# Fitting an antibody to acetolactate synthase

This site on acetolactate synthase from *Rhodosalinus halophilus* mixes aromatic rings with acidic and basic side chains. A binder has to cover the greasy surfaces while leaving each nearby charge either a partner or access to water.

Target sequence: MPLVVANIPALRAPVLHALRGAALGLVAGLPLGASEPAAPSGQPLEFVEVIAEELPEGPLLRYRYVAPEAGTLTFEAREADFAHLCQAHALPHARAAGQEPARIVVSLAEAPVAFAVYDPDVAQFFEAYRIEDGRCIWEPF

Starting antibody Fv: VH: EVQLQQSGAELVRAGSSVKMSCKASGYTSTSDVDNWVKQRPGQGLEWIGYIIIRDGDTKYNEKFKGKTTLTVDKSSSTAYMQLRSLTSEDSAVYFCARRIRENGGKYLLYWGQGTTLTVSS VL: DIQMTQTTSSLSASLGDRVTISCRASQDIEFFLNWYQQKPDGTVKLLIYYASSLQSGVPSRFSGSGSGTDYSLTISNLEQEDIATYFCQQTYYAPLTFGGGTKLEIK

Computed backbone of the complex, before any changes:
């Protein structure tokens, strides 16, 4: 049963619904690998989507997040968050979906922005990683 | 004030090697990335590769693999590029361009003045 | 490799003009594009990063725009000091390739 009720006003239903026999299956859109991403800085984060693209050396996956406080962090703190998101969220999430990416791009936007749309009022930050032997190796362009 | 100082012009014979340097000053971050760029006379710009100052990790343009070795002296914030087996096609101006990581998320990238390499037959 | 194309290799304009320099990528580069200015004496400076963000100290008469594969640098109110060659560079995926450059001259 259901225990799922850790609820909480702000939590409302969206976080955990319907879990019955389909309890876990019902949250299939957010498997455990997608458990709320957390960052070493403690900044609030929301995972939005993954965009896939094929490159000659293998898949490129773009993991997009909304992080309203990203611009207030020191570079070092934000860098640690990016690296953690690649290694502890994005790569496991991709592998759980059966993908072996050659490269992962992590993006943090301070407000929601649609993919491939530029909004000059929304700060965005990007870091790229090549994947070698299960490790995210920073490619600081 | 951030400054990138590259080593002086070189005149060398074909078949030899040369090592040039790029020293940064005026900031304290070590998360910097030193890019190297080639420009032949009257030509465009060609990215050679980068080296990360804090740990020496590199990425090369495949065209320059085997020709080029990038190294770093972290304590002096100096990056080095060695070119080997020089030919006249290596005659060019070589720039370092350093991406500096600062708080607040600003993108800071500065270019050195360039090092002219002339390879004689 | 991602190819970057600046179709116009040379451009003449008058002081005070508004000029636009184009850059096209062989694939979507998601705003990962820098613009550089190389003065006649050979010195190079970053003008624009991430397609539209100005580097610190760059005059506001410079602006960048575009998306996907098509990007532009605009110089409004052209000044004598803007005589230079302008290069785009994609920073999306290595090798980090440059466009061929657009040389800007004042009539």
């Amino acid at each position: 049963m259901p225990l799922v009720v850790a609820n909480i006003p702000a939590l409302r239903a969206p976080v955990l619904h319907a879990l019955r026999g389909a309890a876990l299956g019902l949250v299939a859109g957010l498997p455990l690998g997608a458990s709320e991403p957390a960052a070493p800085s403690g900044q609030p984060l929301e995972f939005v989507e993954v965009i896939a693209e094929e490159l000659p050396e293998g898949p490129l996956l773009r993991y997009r997040y909304v992080a309203p406080e990203a611009g207030t962090l020191t570079f070092e703190a934000r860098e640690a968050d990016f690296a953690h998101l690649c290694q502890a969220h994005a790569l496991p999430h991709a592998r759980a979906a059966g993908q072996e990416p050659a490269r992962i791009v992590v993006s943090l936007a301070e407000a929601p922005v649609a993919f491939a749309v530029y909004d000059p009022d929304v700060a965005q930050f990007f870091e790229a990683y090549r994947i070698e032997d299960g490790r995210c190796i920073w490619e600081p362009f | 004030e951030v400054q990138l100082q590259q080593s002086g012009a070189e005149l060398v014979r074909a078949g030899s090697s040369v090592k040039m340097s790029c020293k940064a000053s005026g900031y304290t971050s070590t998360s910097d990335v030193d890019n190297w760029v080639k420009q032949r006379p009257g030509q465009g710009l060609e990215w050679i590769g980068y080296i990360i100052i804090r740990d020496g990790d590199t990425k090369y343009n495949e065209k320059f693999k085997g020709k080029t070795t990038l190294t770093v002296d972290k304590s002096s914030s100096t990056a080095y590029m060695q070119l080997r087996s020089l030919t006249s096609e290596d005659s060019a101006v070589y720039f370092c361009a350093r991406r500096i990581r600062e708080n607040g998320g600003k993108y800071l990238l500065y270019w050195g003045q360039g090092t002219t390499l002339t390879v004689s037959s | 490799d991602i190819q970057m194309t600046q179709t116009t290799s040379s451009l003449s304009a008058s002081l005070g003009d508004r000029v636009t320099i184009s850059c096209r990528a062989s694939q979507d580069i998601e705003f990962f594009l820098n613009w550089y200015q190389q003065k006649p004496d050979g010195t190079v400076k970053l003008l624009i990063y991430y397609a539209s963000s100005l580097q610190s100290g760059v005059p506001s008469r410079f602006s960048g725009s575009g998306s996907g594969t098509d990007y532009s640098l605009t110089i409004s109110n052209l000044e004598q000091e803007d005589i230079a060659t302008y290069f785009c560079q994609q920073t999306y995926y290595a090798p980090l390739t440059f466009g061929g450059g657009t040389k800007l001259e004042i009539k």

All structures and outcomes here are computed predictions, plausible but unverified by measurement. Binder residues are marked HC (heavy chain) or LC (light chain), and unmarked residues belong to the target. Numbering is sequential along each chain. Each round modifies the incumbent, the best design so far.

## The light-chain loops and HC R101

What would you expect from LC substitutions Q to H at position 27, Y to R at position 93 and A to Y at position 94? Expect weaker binding, probably. In the incumbent, LC Y93 rests against L55, E57 and R103, while LC Q27 grazes E53 and L55, and LC A94 grazes F141. The variant has no reliable pose. An arginine near R103 might be repelled, but no single substitution can be blamed.

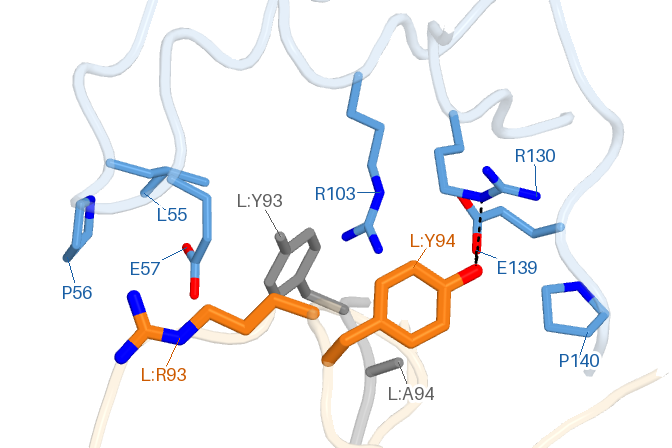
LC Y to R at position 93 and A to Y at position 94, with old side chains gray, new ones orange and target residues, including L55, E57 and R103, blue. Throughout, dashed lines are the polar contacts of just the one model drawn; the text counts only contacts that most of the models share.

Is the binder better with HC R to L at position 101, plus LC F to N at position 32 and S to K at position 52? No, it is predicted to be poorer. HC R101 lies against F75 and W138 and forms a salt bridge with E127. LC F32 meets F126, and LC S52 meets Y118. The new contacts are uncertain, but leucine cannot keep the salt bridge and asparagine lacks a ring, so either loss could contribute.

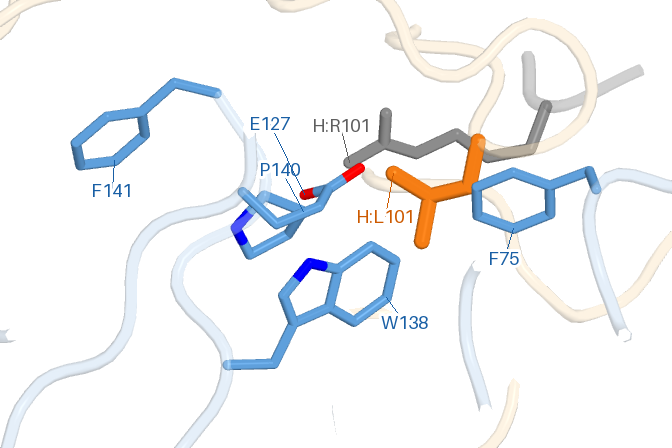
HC R to L at position 101, overlaid on the incumbent's pose beside F75, E127 and W138.

Does HC R to K at position 101, with LC T to V at position 91, outperform the incumbent? No, its predicted binding is far worse, and it cannot be placed reliably. Lysine keeps the charge but lacks arginine's flat guanidinium group, which may suit F75 and W138. LC T91 only brushes F141, yet its replacement could also matter.

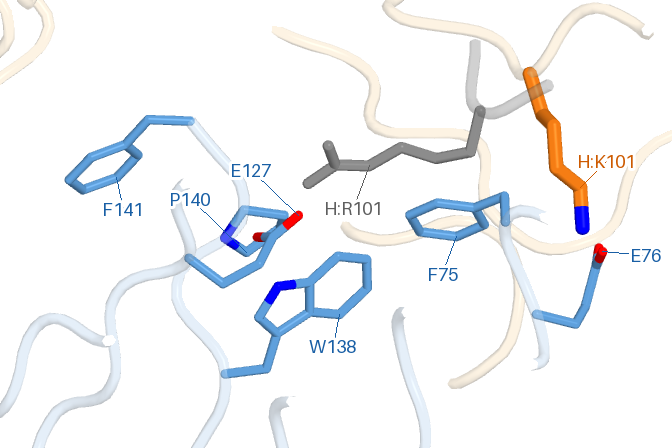
HC R to K at position 101, overlaid on the incumbent's pose beside F75, E127 and W138.

## Around F75, Y118 and F141

What is predicted for binding after HC N to Y at position 103 and LC F to Y at position 31? Decline. HC N103 sits against T74, and LC F31 against A116. Both substitutions add bulk that may not fit, although the variant's arrangement is unresolved.

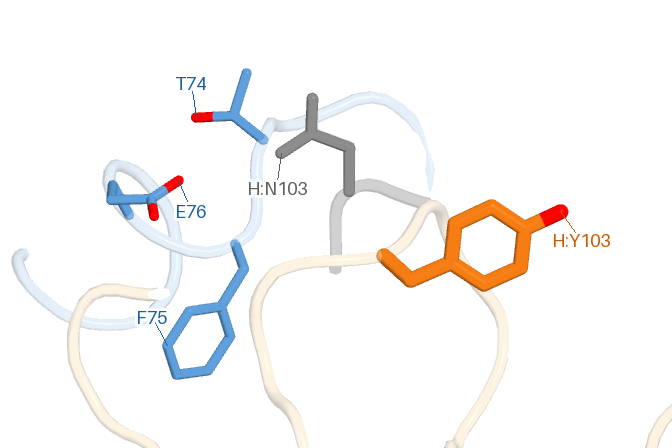
HC N to Y at position 103, overlaid on the incumbent's pose beside T74, F75 and E76.

What would you expect from HC N to L at position 103 alone? Weaker binding is the likely prediction. Leucine is close to asparagine in size but has no hydrogen-bonding side chain. No dependable pose emerges, but this isolated change suggests that the spot beside T74 prefers a polar amide.

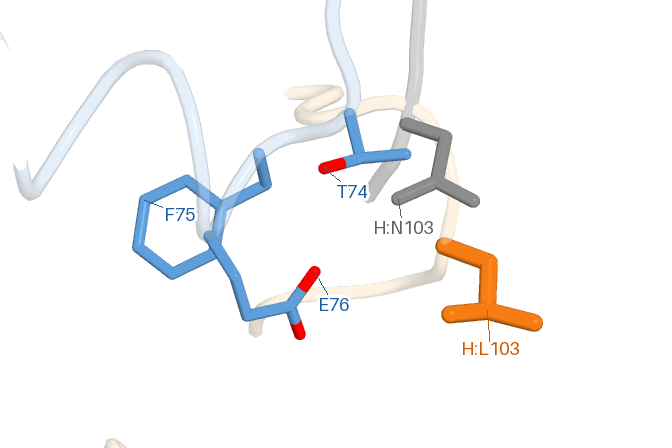
HC N to L at position 103, with T74, F75 and E76.

Do LC S to T at position 53 and T to S at position 91 make a better binder? No, a poorer one is predicted. LC S53 only skims Y118, as LC T91 does F141, and the variant has no trustworthy pose. Such faint contacts do not explain the loss.

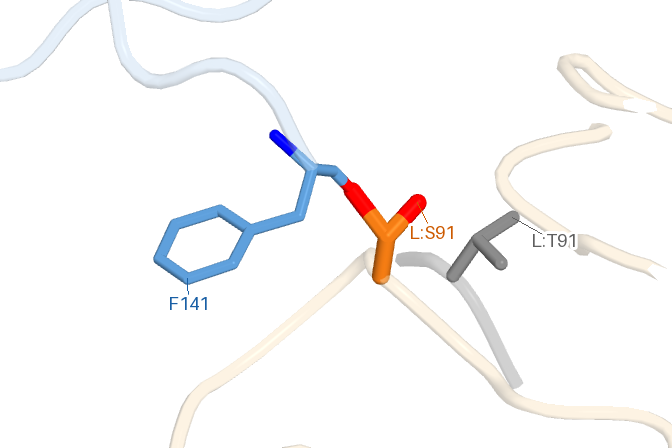
LC T to S at position 91, with F141.

Does HC S to R at position 31 outperform the incumbent? No, it is predicted to underperform. HC S31 nestles against F75. Where the arginine would go is unclear, but it may be too long for this spot, despite the acidic residues nearby.

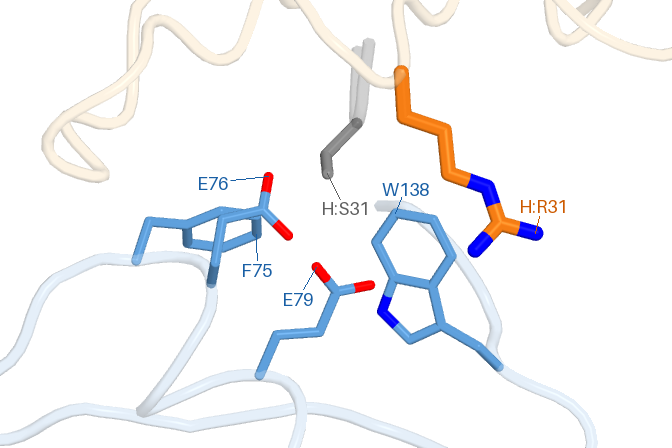
HC S to R at position 31, with F75, E76, E79 and W138.

How would you sum up HC N to F at position 103, with LC F to W at position 31 and Y to F at position 93? A steep decline in predicted binding. Larger groups replace those touching T74 and A116, and the ring beside L55, E57 and R103 loses its hydroxyl. The result fits a preference for asparagine at HC position 103, but the pose is uncertain and the effects cannot be separated.

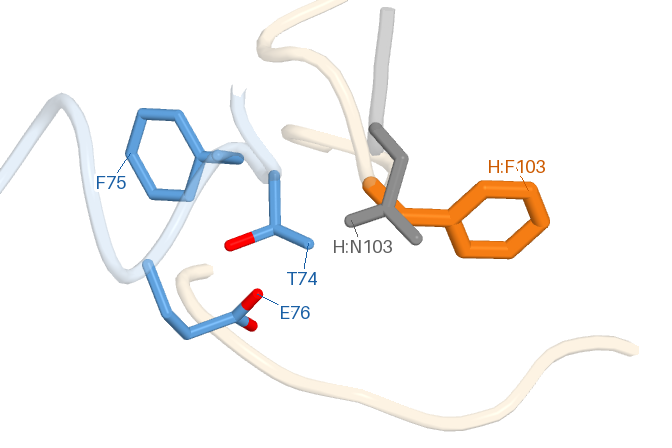
HC N to F at position 103, overlaid on the incumbent's pose beside T74, F75 and E76.

## The strands and their flanking helix

What would you expect from LC Y to W at position 92 and A to I at position 94? Expect roughly unchanged binding, so the incumbent stays. LC W92 keeps the tyrosine's L60 contact and backbone hydrogen bond to R103. It adds packing against L55 and R103 but gives up a hydrogen bond to R62. LC I94 reaches F141 more fully than alanine does. Elsewhere, HC I52 leaves W138, and HC R99 trades F141 packing for a hydrogen bond to the P140 backbone. Gains and losses seem to cancel.

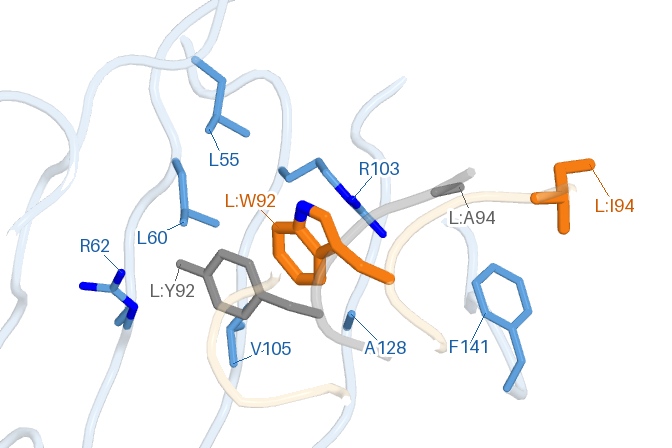
LC Y to W at position 92 and A to I at position 94, with L55, L60, R62, R103 and F141.

Is the binder better with HC G to D at position 104 and LC Y to I at position 50? Yes, it is predicted to be better, and both substitutions carry forward. Beforehand, HC G104 grazes G71, L73 and R78, and LC Y50 leans on F126. Neither replacement holds a steady contact. Instead, LC F31 gains F126, HC V33 gains W138 and HC K59 packs against E139, while HC Y50 and LC L96 lose F141 and HC R101 loses W138. The benefit may be an indirect resettling, attributable to neither substitution alone.

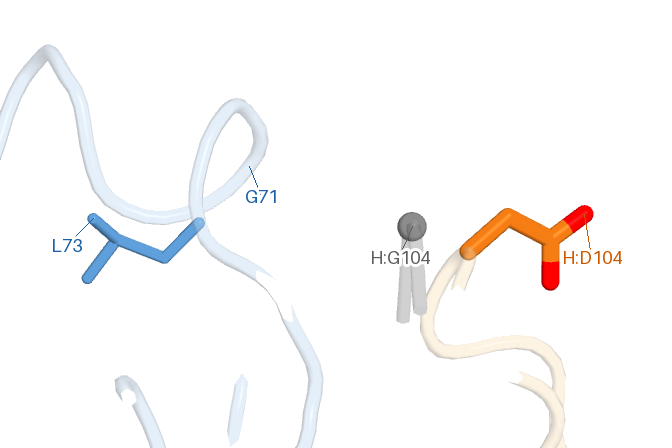
HC G to D at position 104, with G71 and L73.

Does HC R to E at position 54 outperform this new incumbent? No, it falls far short in predicted binding. HC R54 forms a salt bridge with E79 on the helix. Reversing the charge probably turns attraction into repulsion, and no convincing pose remains.

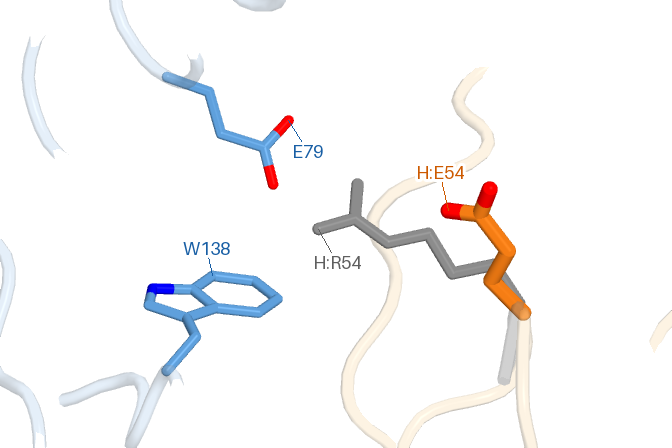
HC R to E at position 54, overlaid on the incumbent's pose beside E79 and W138.

## F141 and the loop from F115 to Y118

What verdict describes the predicted effect of LC T to E at position 91? Improvement, and the substitution is kept. Threonine merely brushes F141, whereas glutamate lies against it. HC V33 and HC Y50 also pick up F141, and HC N103 hydrogen-bonds to the F75 backbone. In exchange, HC V33 loses W138, LC F32 loses F141, and HC D57 loses a salt bridge with R130. Longer reach may help, though the contacts do not explain why an acid suits this spot.

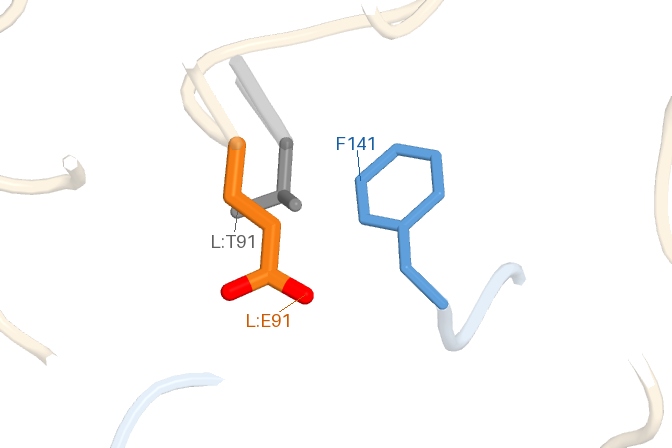
LC T to E at position 91, with F141.

What would you expect from HC E to D at position 102 and LC F to K at position 31? Expect much weaker binding. HC E102 hardly meets F75 and R78, but LC F31 now spans A116, V117, Y118 and F126. The variant's placement is uncertain. Putting a charge on that largely nonpolar patch is a plausible cause, though it is not tested alone.

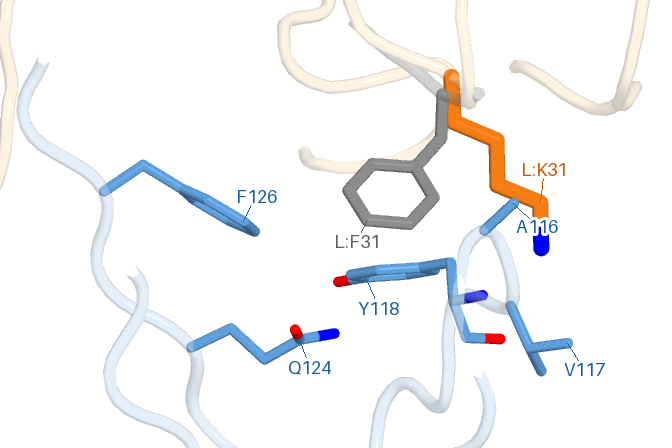
LC F to K at position 31, overlaid on the incumbent's pose beside A116, V117, Y118 and F126.

Is the binder better with HC D to G at position 104, plus LC E to I at position 30 and S to G at position 52? Yes, it is predicted to bind better and becomes the incumbent. LC I30 gives up glutamate's salt bridge with R62 but stays against F115 and A116, which may prefer a hydrocarbon neighbor. LC G52 makes a backbone hydrogen bond to Y118, which serine only grazed. The restored HC G104, like the aspartate, scarcely touches the target.

Elsewhere, LC I50 reaches F126, HC K59 hydrogen-bonds to the F141 backbone and HC V33 shifts from F141 to W138, while HC Y50 loses E139 and HC I52 loses P140. The credit belongs to the substitutions as a group.

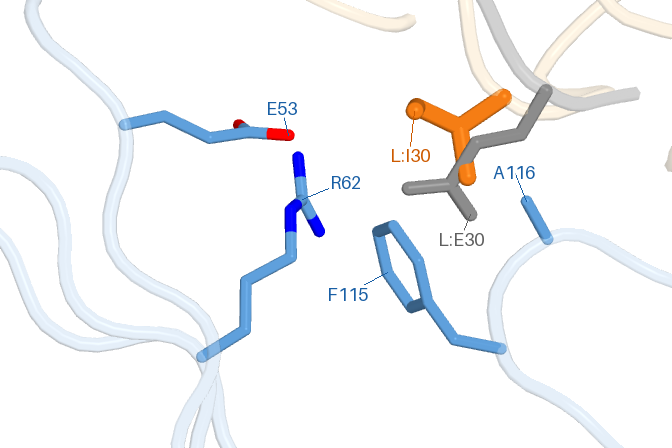
LC E to I at position 30, with E53, R62, F115 and A116.

## The whole interface

This incumbent is the best design overall, with far better predicted binding than the start. It carries LC I30, LC I50, LC G52 and LC E91 alongside the original heavy chain.

Final sequence: VH: EVQLQQSGAELVRAGSSVKMSCKASGYTSTSDVDNWVKQRPGQGLEWIGYIIIRDGDTKYNEKFKGKTTLTVDKSSSTAYMQLRSLTSEDSAVYFCARRIRENGGKYLLYWGQGTTLTVSS VL: DIQMTQTTSSLSASLGDRVTISCRASQDIIFFLNWYQQKPDGTVKLLIYIAGSLQSGVPSRFSGSGSGTDYSLTISNLEQEDIATYFCQQEYYAPLTFGGGTKLEIK

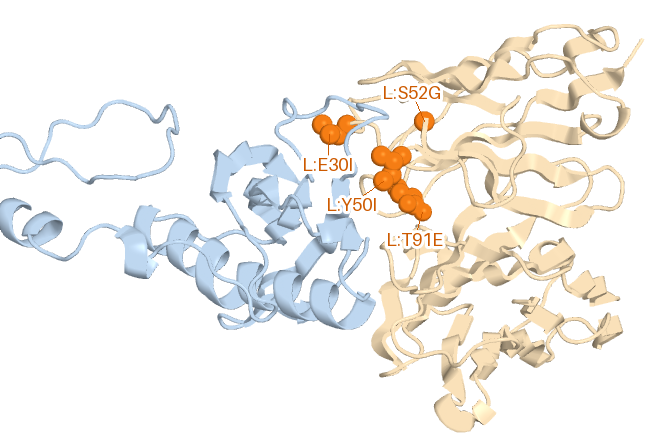
The final complex, with the target pale blue, the binder pale orange and side chains that differ from the start as orange spheres.

The predictions favor a heavy chain that pairs positive charges with the target's acids: HC R54 with E79, HC K59 with E139, and HC R101 with E127 beside the rings of F75 and W138. Near T74 and F75, they favor compact polar residues, HC S31 and HC N103.

On the light chain, they favor nonpolar cover for the F115 to Y118 loop and F126, supplied by LC I30, LC F31, LC F32 and LC I50, with the backbone of LC G52 meeting Y118. LC E91 reaches F141, while LC Y92 and LC Y93 offer packing and hydrogen bonds to E53 and E57.

They argue against an acid at HC position 54, arginine at HC position 31 and greasy residues at HC position 103. Replacing HC R101 or LC F31 also looks risky, although that evidence comes only from combined substitutions.